Q: The target is an IS110 family transposase from Allobaculum, possibly a single domain of it: MTIQIQKSVCAGLDVHKNNVYACVCCSVKDPKTNVDVLKLKSKKFRSNHTDLSEMCDWILEMTKKILKSQPHDPIDVYMESTGKYSTPVYNVCEEKKLIPHIVNPKHVRMITGQKTDQKDAAWIAELGINGLLRESYIPERRI

The starting design is a 77-residue minibinder: SPITIEEFFDMLMESYKRNPSIPKNFLLRMARGNLKAFEKLVKEYEKIVEEGGTEEQKEFLEYLKEILEFVKEEEAQ

Predicted complex (target, then binder):
Amino acid sequence: MTIQIQKSVCAGLDVHKNNVYACVCCSVKDPKTNVDVLKLKSKKFRSNHTDLSEMCDWILEMTKKILKSQPHDPIDVYMESTGKYSTPVYNVCEEKKLIPHIVNPKHVRMITGQKTDQKDAAWIAELGINGLLRESYIPERRI
Amino acid sequence: SPITIEEFFDMLMESYKRNPSIPKNFLLRMARGNLKAFEKLVKEYEKIVEEGGTEEQKEFLEYLKEILEFVKEEEAQ
């Protein structure tokens, strides 16, 4: 039996050569029903270091805006490997004290019967907040 | 290693137990993306739950059926 830690926030990234699409997903208690609801916010960034740093700042800022004074764990950030394009994104997330993860949602796609390559950042974030993502093996980077 | 259908839905059930609204968007997207595949998965989970499921699993199964029927009604229009 594995006890899974409840998350109140995570981010999903869809990493391309020149752009990264980011989605922050927060679980916020609805004061009317006293039940958590999901709030998602998305934004597109370019893949250069300056704009990736701004992406991480945006993730932190949006989390604070949505959760306000609600405390939260360090923010998990999920992305699929896109080879050399995901590595710099991963590194900038670490620099910004986010918790990046390279994940492979193939098992979820296979079970759900998705007919397209679902890769959008919101879908990745929803998998993450629901605890459905398993980390990929990432080969050691050496030459 | 692949996850089983039971493991998949049990993971979603843990999210549901916290808050029934949290898995809703994911399940709706899943059902809308391939209704026949979603229905098959729900029926397979139903067989598992009927063979000795917990009360929590039975409640979650009813929730899955609500999602399924909602999307069926959408597509019938």
């Amino acid at each position: 039996m594995t006890i899974q830690i409840q998350k109140s926030v995570c981010a999903g990234l869809d990493v391309h050569k020149n752009n990264v699409y980011a989605c922050v997903c927060c679980s916020v208690k609805d004061p009317k029903t006293n039940v958590d609801v999901l709030k998602l916010k998305s934004k597109k960034f370019r893949s250069n270091h300056t704009d990736l740093s701004e992406m991480c700042d945006w993730i932190l800022e949006m989390t604070k805006k949505i959760l306000k004074s609600q405390p939260h764990d360090p923010i998990d950030v999920y992305m699929e490997s896109t080879g050399k394009y995901s590595t710099p994104v991963y590194n900038v997330c670490e620099e910004k004290k986010l918790i990046p993860h390279i994940v492979n949602p193939k098992h979820v796609r296979m079970i759900t019967g998705q007919k397209t390559d679902q890769k959008d950042a919101a879908w990745i974030a929803e998998l993450g907040i629901n605890g459905l993502l398993r980390e990929s093996y990432i080969p050691e980077r050496r030459i | 290693s692949p996850i089983t259908i039971e493991e998949f839905f049990d993971m979603l059930m843990e999210s549901y137990k916290r808050n029934p609204s949290i898995p809703k968007n994911f399940l709706l997207r899943m059902a809308r993306g391939n209704l026949k595949a979603f229905e098959k998965l729900v029926k397979e989970y139903e067989k598992i739950v009927e063979e000795g499921g917990t009360e929590e699993q039975k409640e979650f199964l009813e929730y899955l059926k609500e999602i399924l029927e909602f999307v069926k009604e959408e597509e019938a229009q």

How does it sit on the target?

A: The predictions do not settle on a placement for it. All structures and binding effects discussed here are computed, not measured.

Q: What happens with Pro2Asp, in the binder's opening loop?

A: Predicted binding is essentially unchanged. The binder lacks a reliable placement with either residue, so there are no contacts to compare. The starting design remains the parent sequence, the one that new mutations build on.

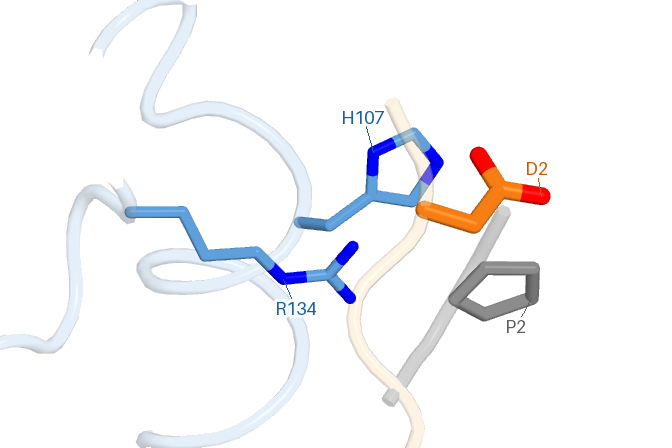
Pro2Asp with target His107 and Arg134, showing the old side chain in gray, the new one in orange and target residues in blue. In every panel, a dashed line is a polar contact in that particular model; the text follows the consensus of the predictions, so the two can differ.

Q: And Pro23Ala, in the binder's second helix?

A: The modelled interface improves, and the binder now has a defined position. Ala23 only grazes target Asn130, so the benefit may be structural: proline lacks a backbone NH and restricts backbone geometry, whereas alanine fits easily into helices. This design becomes the parent sequence.

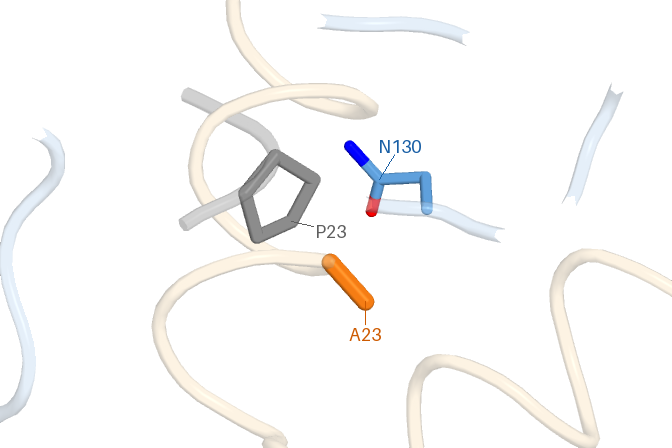
Pro23Ala beside target Asn130.

Q: What about Glu14Tyr together with Ile22Tyr?

A: Predicted binding is sharply reduced, and the placement becomes uncertain again. Glu14 has no consistent target contact, but Ile22 rests against target Asp36, Val37 and Leu38. A tyrosine ring may be too large there, though either mutation could be responsible.

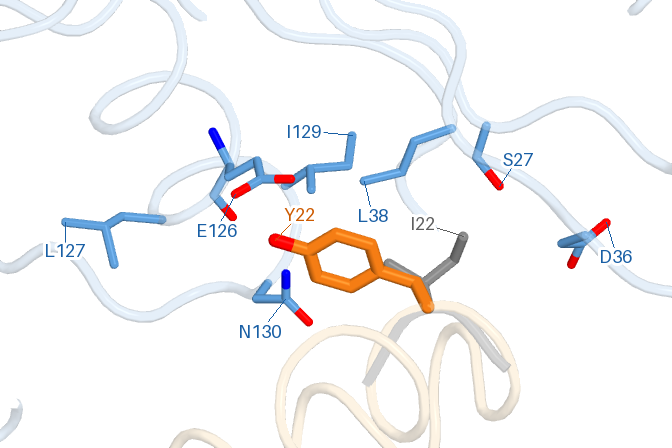
Ile22Tyr overlaid on the earlier pose, with target residues including Asp36, Leu38 and Asn130.

Q: How does Ile3Val with Leu12Met compare?

A: The modelled interface holds about level. Ile3 brushes target His107, Val108, Ile111 and Arg134, while Val3 sits more firmly against that valine and arginine. Met12 meets target Leu132 just as leucine does. These conservative hydrophobic swaps seem tolerated, but neither is kept.

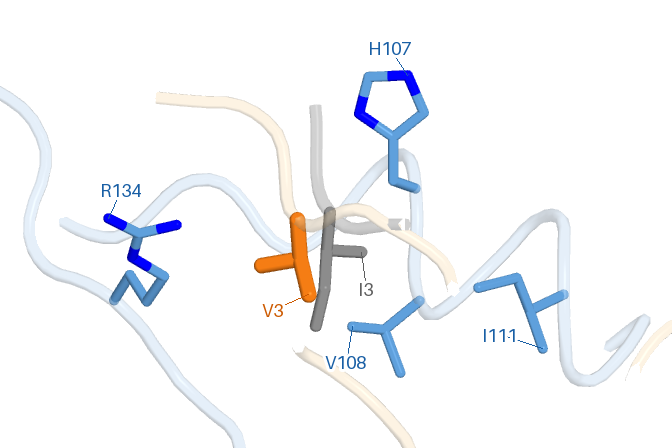
Ile3Val among target His107, Val108, Ile111 and Arg134.

Q: What does Ser15Ala do in the first helix?

A: It improves predicted binding. Ser15 hydrogen-bonds to target Asn130, including its backbone; alanine gives up those bonds but keeps the packing, and binder Arg18 gains contact with target Gln6. Alanine's preference for helices, and having no hydroxyl to strip of water, may outweigh the lost bonds. Ala15 joins the parent sequence.

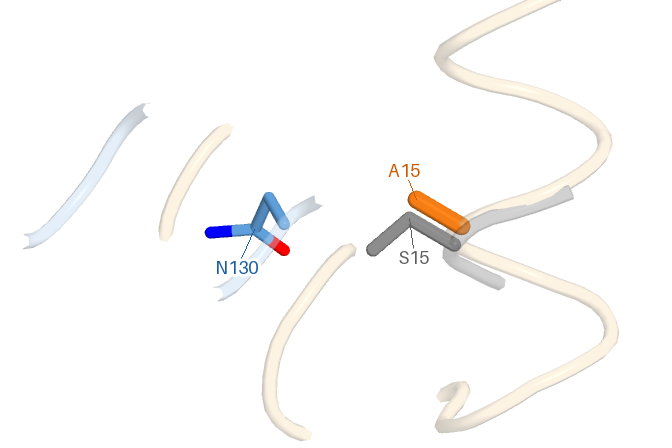
Ser15Ala next to target Asn130.

Q: And Ser21Thr, in the second helix?

A: The modelled interface deteriorates. Ser21 hydrogen-bonds to the backbone of target Asp36, whereas threonine leans on target Val35 instead. Its extra methyl group may keep the hydroxyl from lining up with that strand, and serine stays.

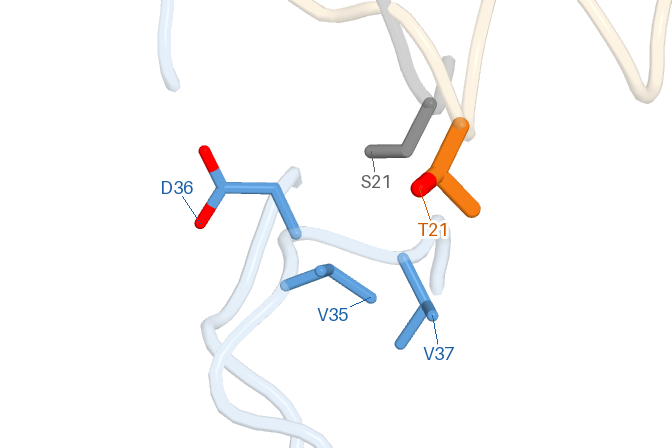
Ser21Thr alongside target Val35, Asp36 and Val37.

Q: What comes of pairing Arg29Lys with Leu41Ile?

A: Predicted binding is improved, and both mutations are carried forward. Lysine preserves the positive charge and the salt bridge to target Glu126. In the third helix, isoleucine lies against target Ile111, as leucine does. With the partners unchanged, the contacts neither explain the gain nor show which mutation supplies it.

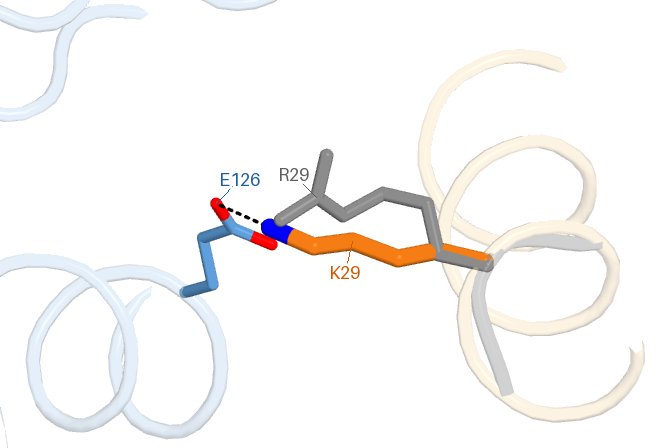
Arg29Lys with target Glu126.

Q: How does Ile3Pro fare?

A: It reduces predicted binding. Both residues contact target Arg134, and binder Asn34 even gains packing against target Gly113, so the contacts offer no clear cause. Proline may constrain the opening loop unfavorably. The parent sequence keeps Ile3.

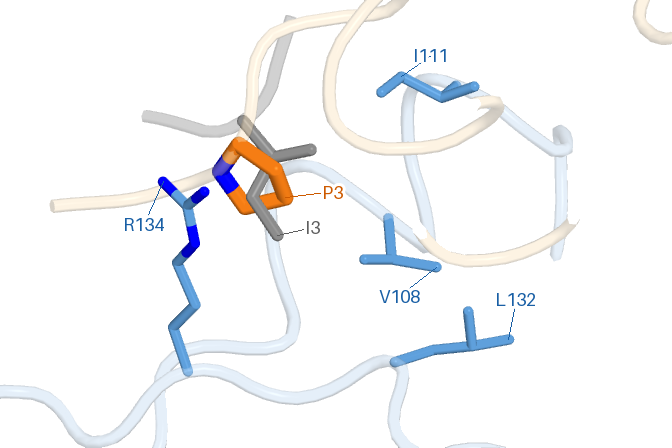
Ile3Pro near target Val108, Ile111, Leu132 and Arg134.

Q: What about Leu12Trp?

A: The modelled interface deteriorates badly. Leu12 lies against target Leu132, but with tryptophan the binder has no dependable placement. Since flexible methionine appears tolerated here, the large, rigid indole ring probably does not fit.

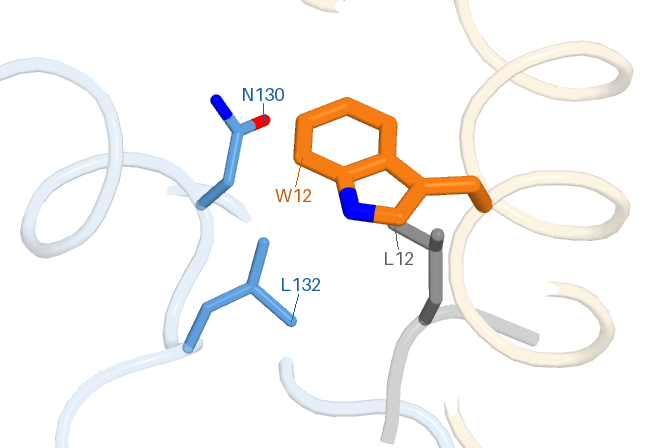
Leu12Trp beside target Asn130 and Leu132.

Q: Suppose the design carries Pro2Thr and Arg18Tyr?

A: Predicted binding is greatly reduced, with no clear docking position. In the parent sequence, Pro2 touches target His107, while Arg18 lies along target Gln4 and Gln6 and hydrogen-bonds to the backbone of target Asn130. Tyrosine may be unable to match arginine's flexible polar reach, although Pro2Thr could also contribute.

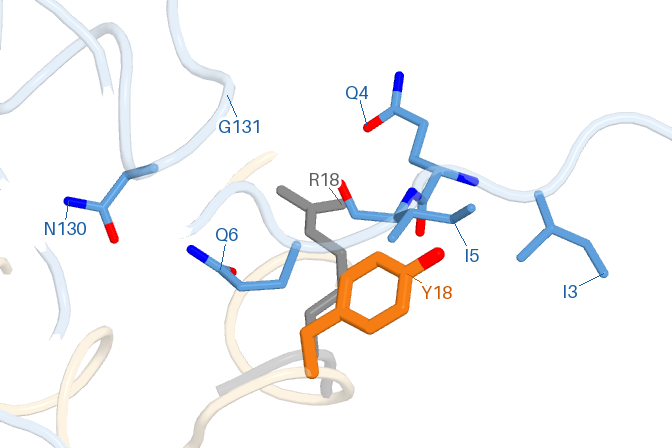
Arg18Tyr superimposed on the earlier pose, with target residues including Gln4, Gln6 and Asn130.

Q: What is the effect of Glu7Lys?

A: The modelled interface deteriorates severely. Glu7, in the first helix, forms a salt bridge with target Arg134, and with lysine the binder loses its defined position. The reversal would put two positive charges together, which suggests that the original pairing is an important anchor.

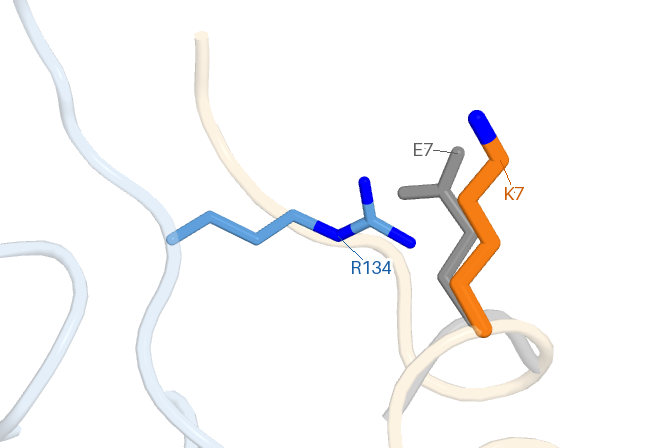
Glu7Lys with target Arg134.

Q: And Ala15Gly combined with Ile22Ser?

A: Predicted binding is strongly reduced. Gly15 hardly reaches target Asn130, and Ser22 keeps the packing against target Leu38 but loses it against target Asp36 and Val37. New hydrogen bonds link Ser22 and the Ala23 backbone to target Asn130, and Asn19 to target Ser27. Meanwhile, Arg18 loses its bond to the target Asn130 backbone, and Asn19 its bond to target Asp36. The new polar contacts apparently cannot make up for the losses, and glycine may also loosen the helix.

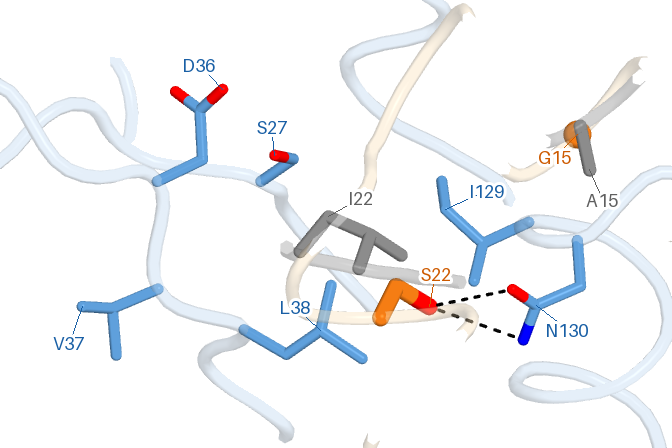
Ala15Gly and Ile22Ser with target residues including Ser27, Asp36, Leu38 and Asn130.

Q: How do Phe8Lys and Lys29Phe behave together?

A: The modelled interface deteriorates drastically, leaving no trustworthy placement. Phe8 normally nestles among target Val108, Ile111, Thr112 and Leu132, a largely hydrophobic patch ill suited to a charge. Phenylalanine at position 29 cannot form the salt bridge with target Glu126. Either mismatch might be enough.

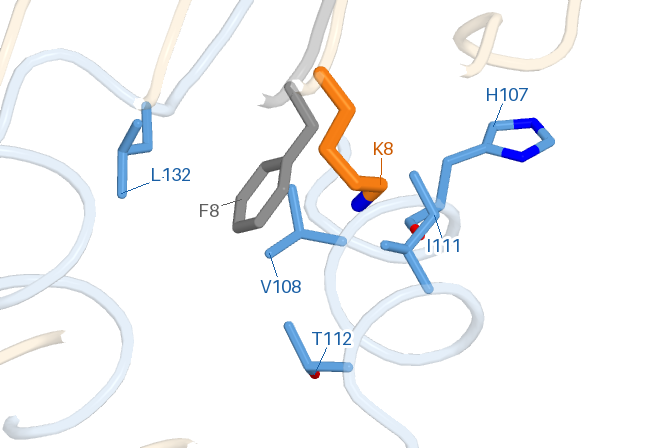
Phe8Lys laid onto the earlier pose, with target His107, Val108, Ile111, Thr112 and Leu132.

Q: What about Met11Phe with Ile41Met?

A: Predicted binding is much reduced, and the binder's position is unresolved. In the parent sequence, Met11 contacts target Leu132 and Ile41 contacts target Ile111. Both replacements are still hydrophobic, so shape is a plausible problem, though the pair does not reveal at which site.

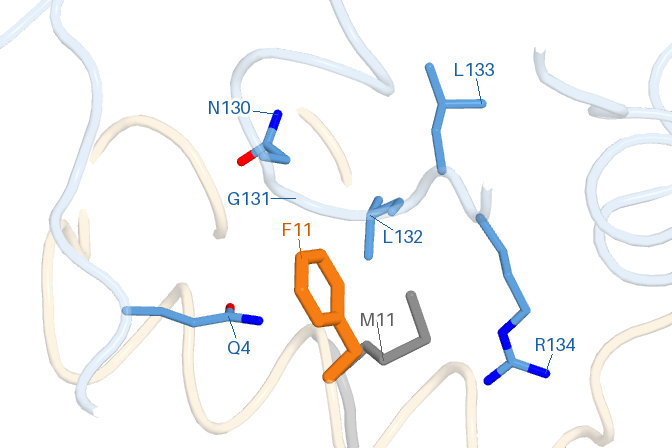
Met11Phe overlaid on the earlier pose, with target residues including Gly131, Leu132 and Arg134.

Q: Where does Ile3Pro plus Ala15Ser leave things?

A: The modelled interface deteriorates. Position 3 shifts its contact from target Arg134 to target His107. Ser15 regains its hydrogen bonds to target Asn130, which binder Phe26 now also touches. However, Met11 loses target Leu132, Asn19 loses target Gln6, and Arg18 loses its bond to the target Asn130 backbone. Proline at 3 and serine at 15 are each disfavored in single comparisons, so both may contribute.

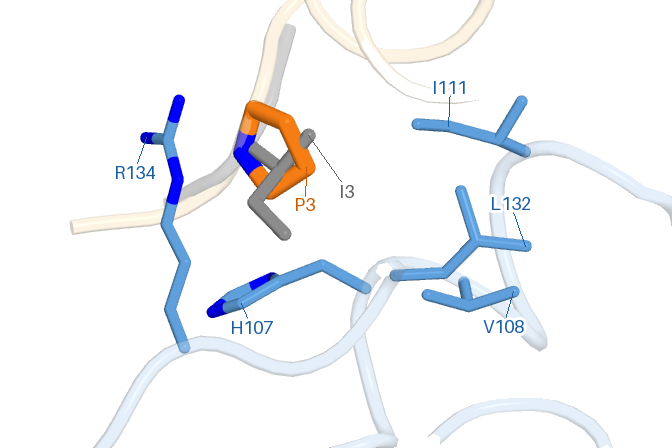
Ile3Pro with target residues including His107 and Arg134.

Q: What happens with Thr4Ile and Asn34Gln, both in loops?

A: Predicted binding is reduced. Where Thr4 only skims target Ile111, isoleucine presses against it and target His107. The longer Gln34 touches target Gln114 in place of Asn34's hydrogen bond to the target Gly113 backbone. Binder Pro2, Ile3 and Phe8 also lose contact with target His107, Arg134 and Thr112, respectively. The new packing seems to cost more than it brings.

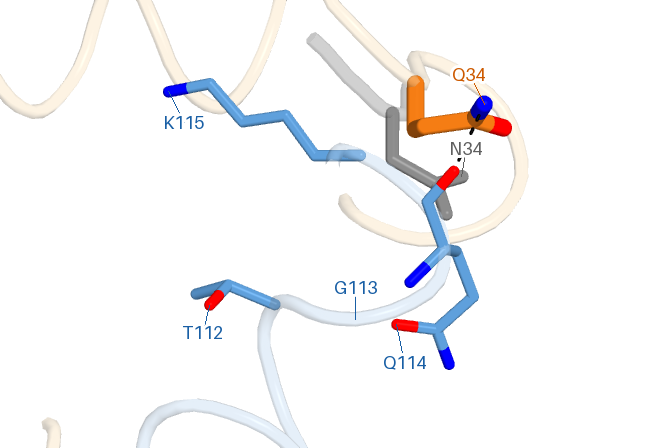
Asn34Gln near target Thr112, Gly113, Gln114 and Lys115.

Q: And Phe8Tyr with Ile22Ser?

A: The modelled interface deteriorates steeply, and no convincing placement emerges. Tyrosine would bring a hydroxyl into the patch around target Val108 and Leu132, while serine removes hydrophobic bulk from beside target Leu38. Both are plausible causes, and their effects cannot be separated.

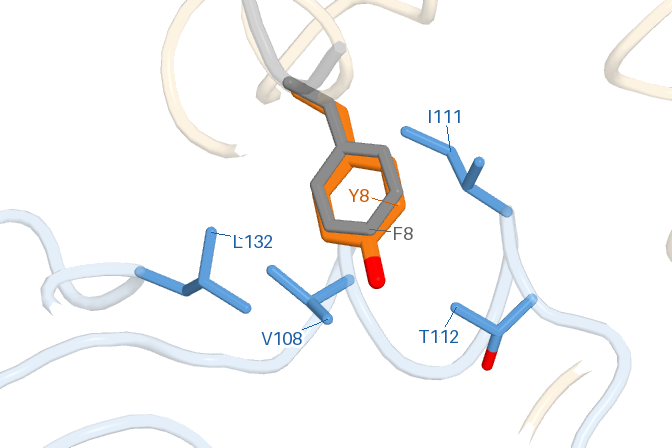
Phe8Tyr among target Val108, Ile111, Thr112 and Leu132.

Q: What if Phe8Tyr comes with Leu12Phe instead?

A: Predicted binding is again far lower, without a settled position. Phe8 and Leu12 share target Leu132 as a partner, so enlarging both may crowd it. That fits the Leu12Trp result, but Phe8Tyr never appears alone, so its own cost is unknown. The parent sequence stays as it is.

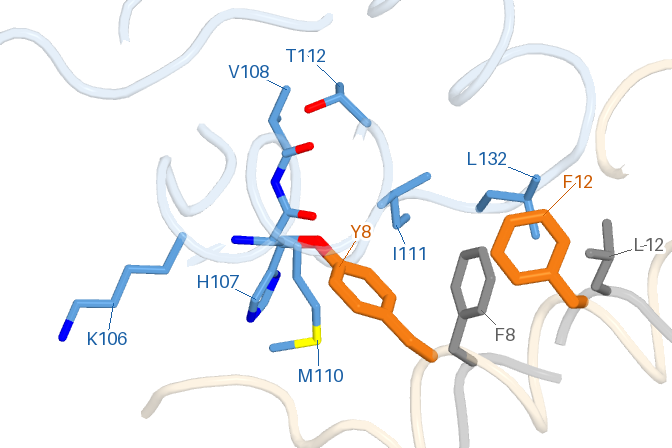
Phe8Tyr and Leu12Phe with target residues including Val108, Ile111, Thr112 and Leu132.

Q: How does Phe9Leu with Leu27Ile compare?

A: The modelled interface improves, and both mutations are kept. Position 9, in the first helix, and position 27, in the second, make no consistent target contact before or after, so contacts do not explain the result. One or both may adjust how the binder's own helices fit together.

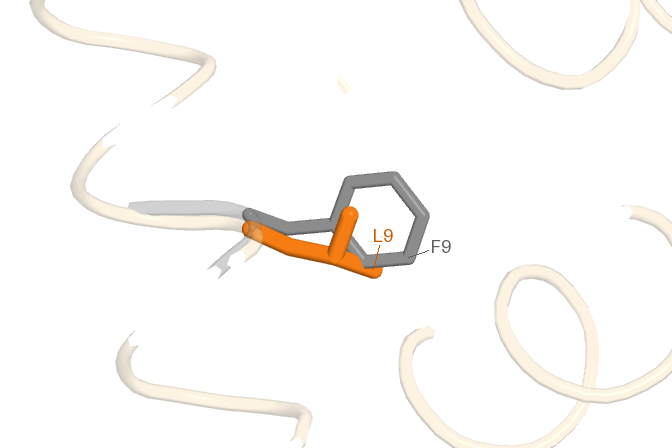
Phe9Leu, with no target residue near enough to be drawn.

Q: Which design is best overall?

A: That last one, which carries Phe9Leu, Ser15Ala, Pro23Ala, Leu27Ile, Arg29Lys and Leu41Ile. Its predicted binding is greatly improved over the start, and its interface is modelled with confidence.

Its sequence is: SPITIEEFLDMLMEAYKRNPSIAKNFILKMARGNLKAFEKIVKEYEKIVEEGGTEEQKEFLEYLKEILEFVKEEEAQ

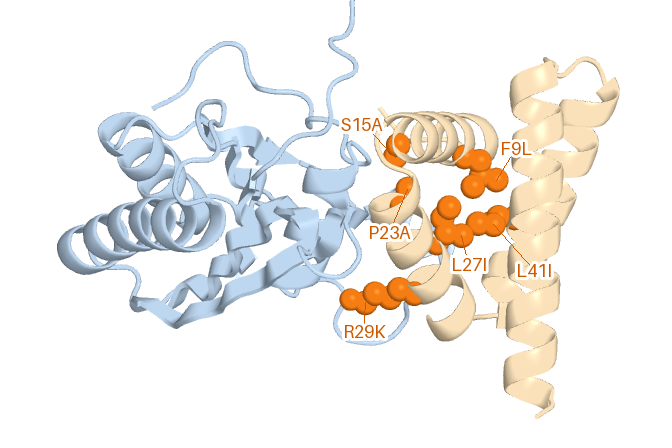
The final complex, with the target in pale blue, the binder in pale orange and side chains that differ from the start as orange spheres.

Q: So what does this target want from a binder?

A: The predictions favor closely fitted hydrophobic side chains over target Val108, Ile111, Thr112 and Leu132, with binder Phe8 spanning that patch. Around it, Met11, Leu12 and Phe26 meet target Leu132, Ile5 and Ile41 meet target Ile111, and Met30 meets target Thr112. Ile22 adds aliphatic packing against target Asp36 and Leu38.

The favored polar contacts are specific: an acidic residue at position 7 for target Arg134, and a basic one at 29 for target Glu126. Arg18, Ser21 and Asn34 hydrogen-bond to the target backbone at Asn130, Asp36 and Gly113, respectively, and Asn19 also bonds to target Asp36. Alanine is preferred at 15 and 23, probably to support the helices, and the Leu9 and Ile27 pair is favored without steady target contact.

The predictions argue against reversing the charge at 7, and against tryptophan at 12, threonine at 21 and proline at 3 or 23. Paired mutations also suggest, less certainly, avoiding polar groups at 8, aromatic rings at 11 or 18, and much larger or smaller residues at 22. An extra hydrogen bond or contact appears to be a poor trade when it disturbs the surrounding fit.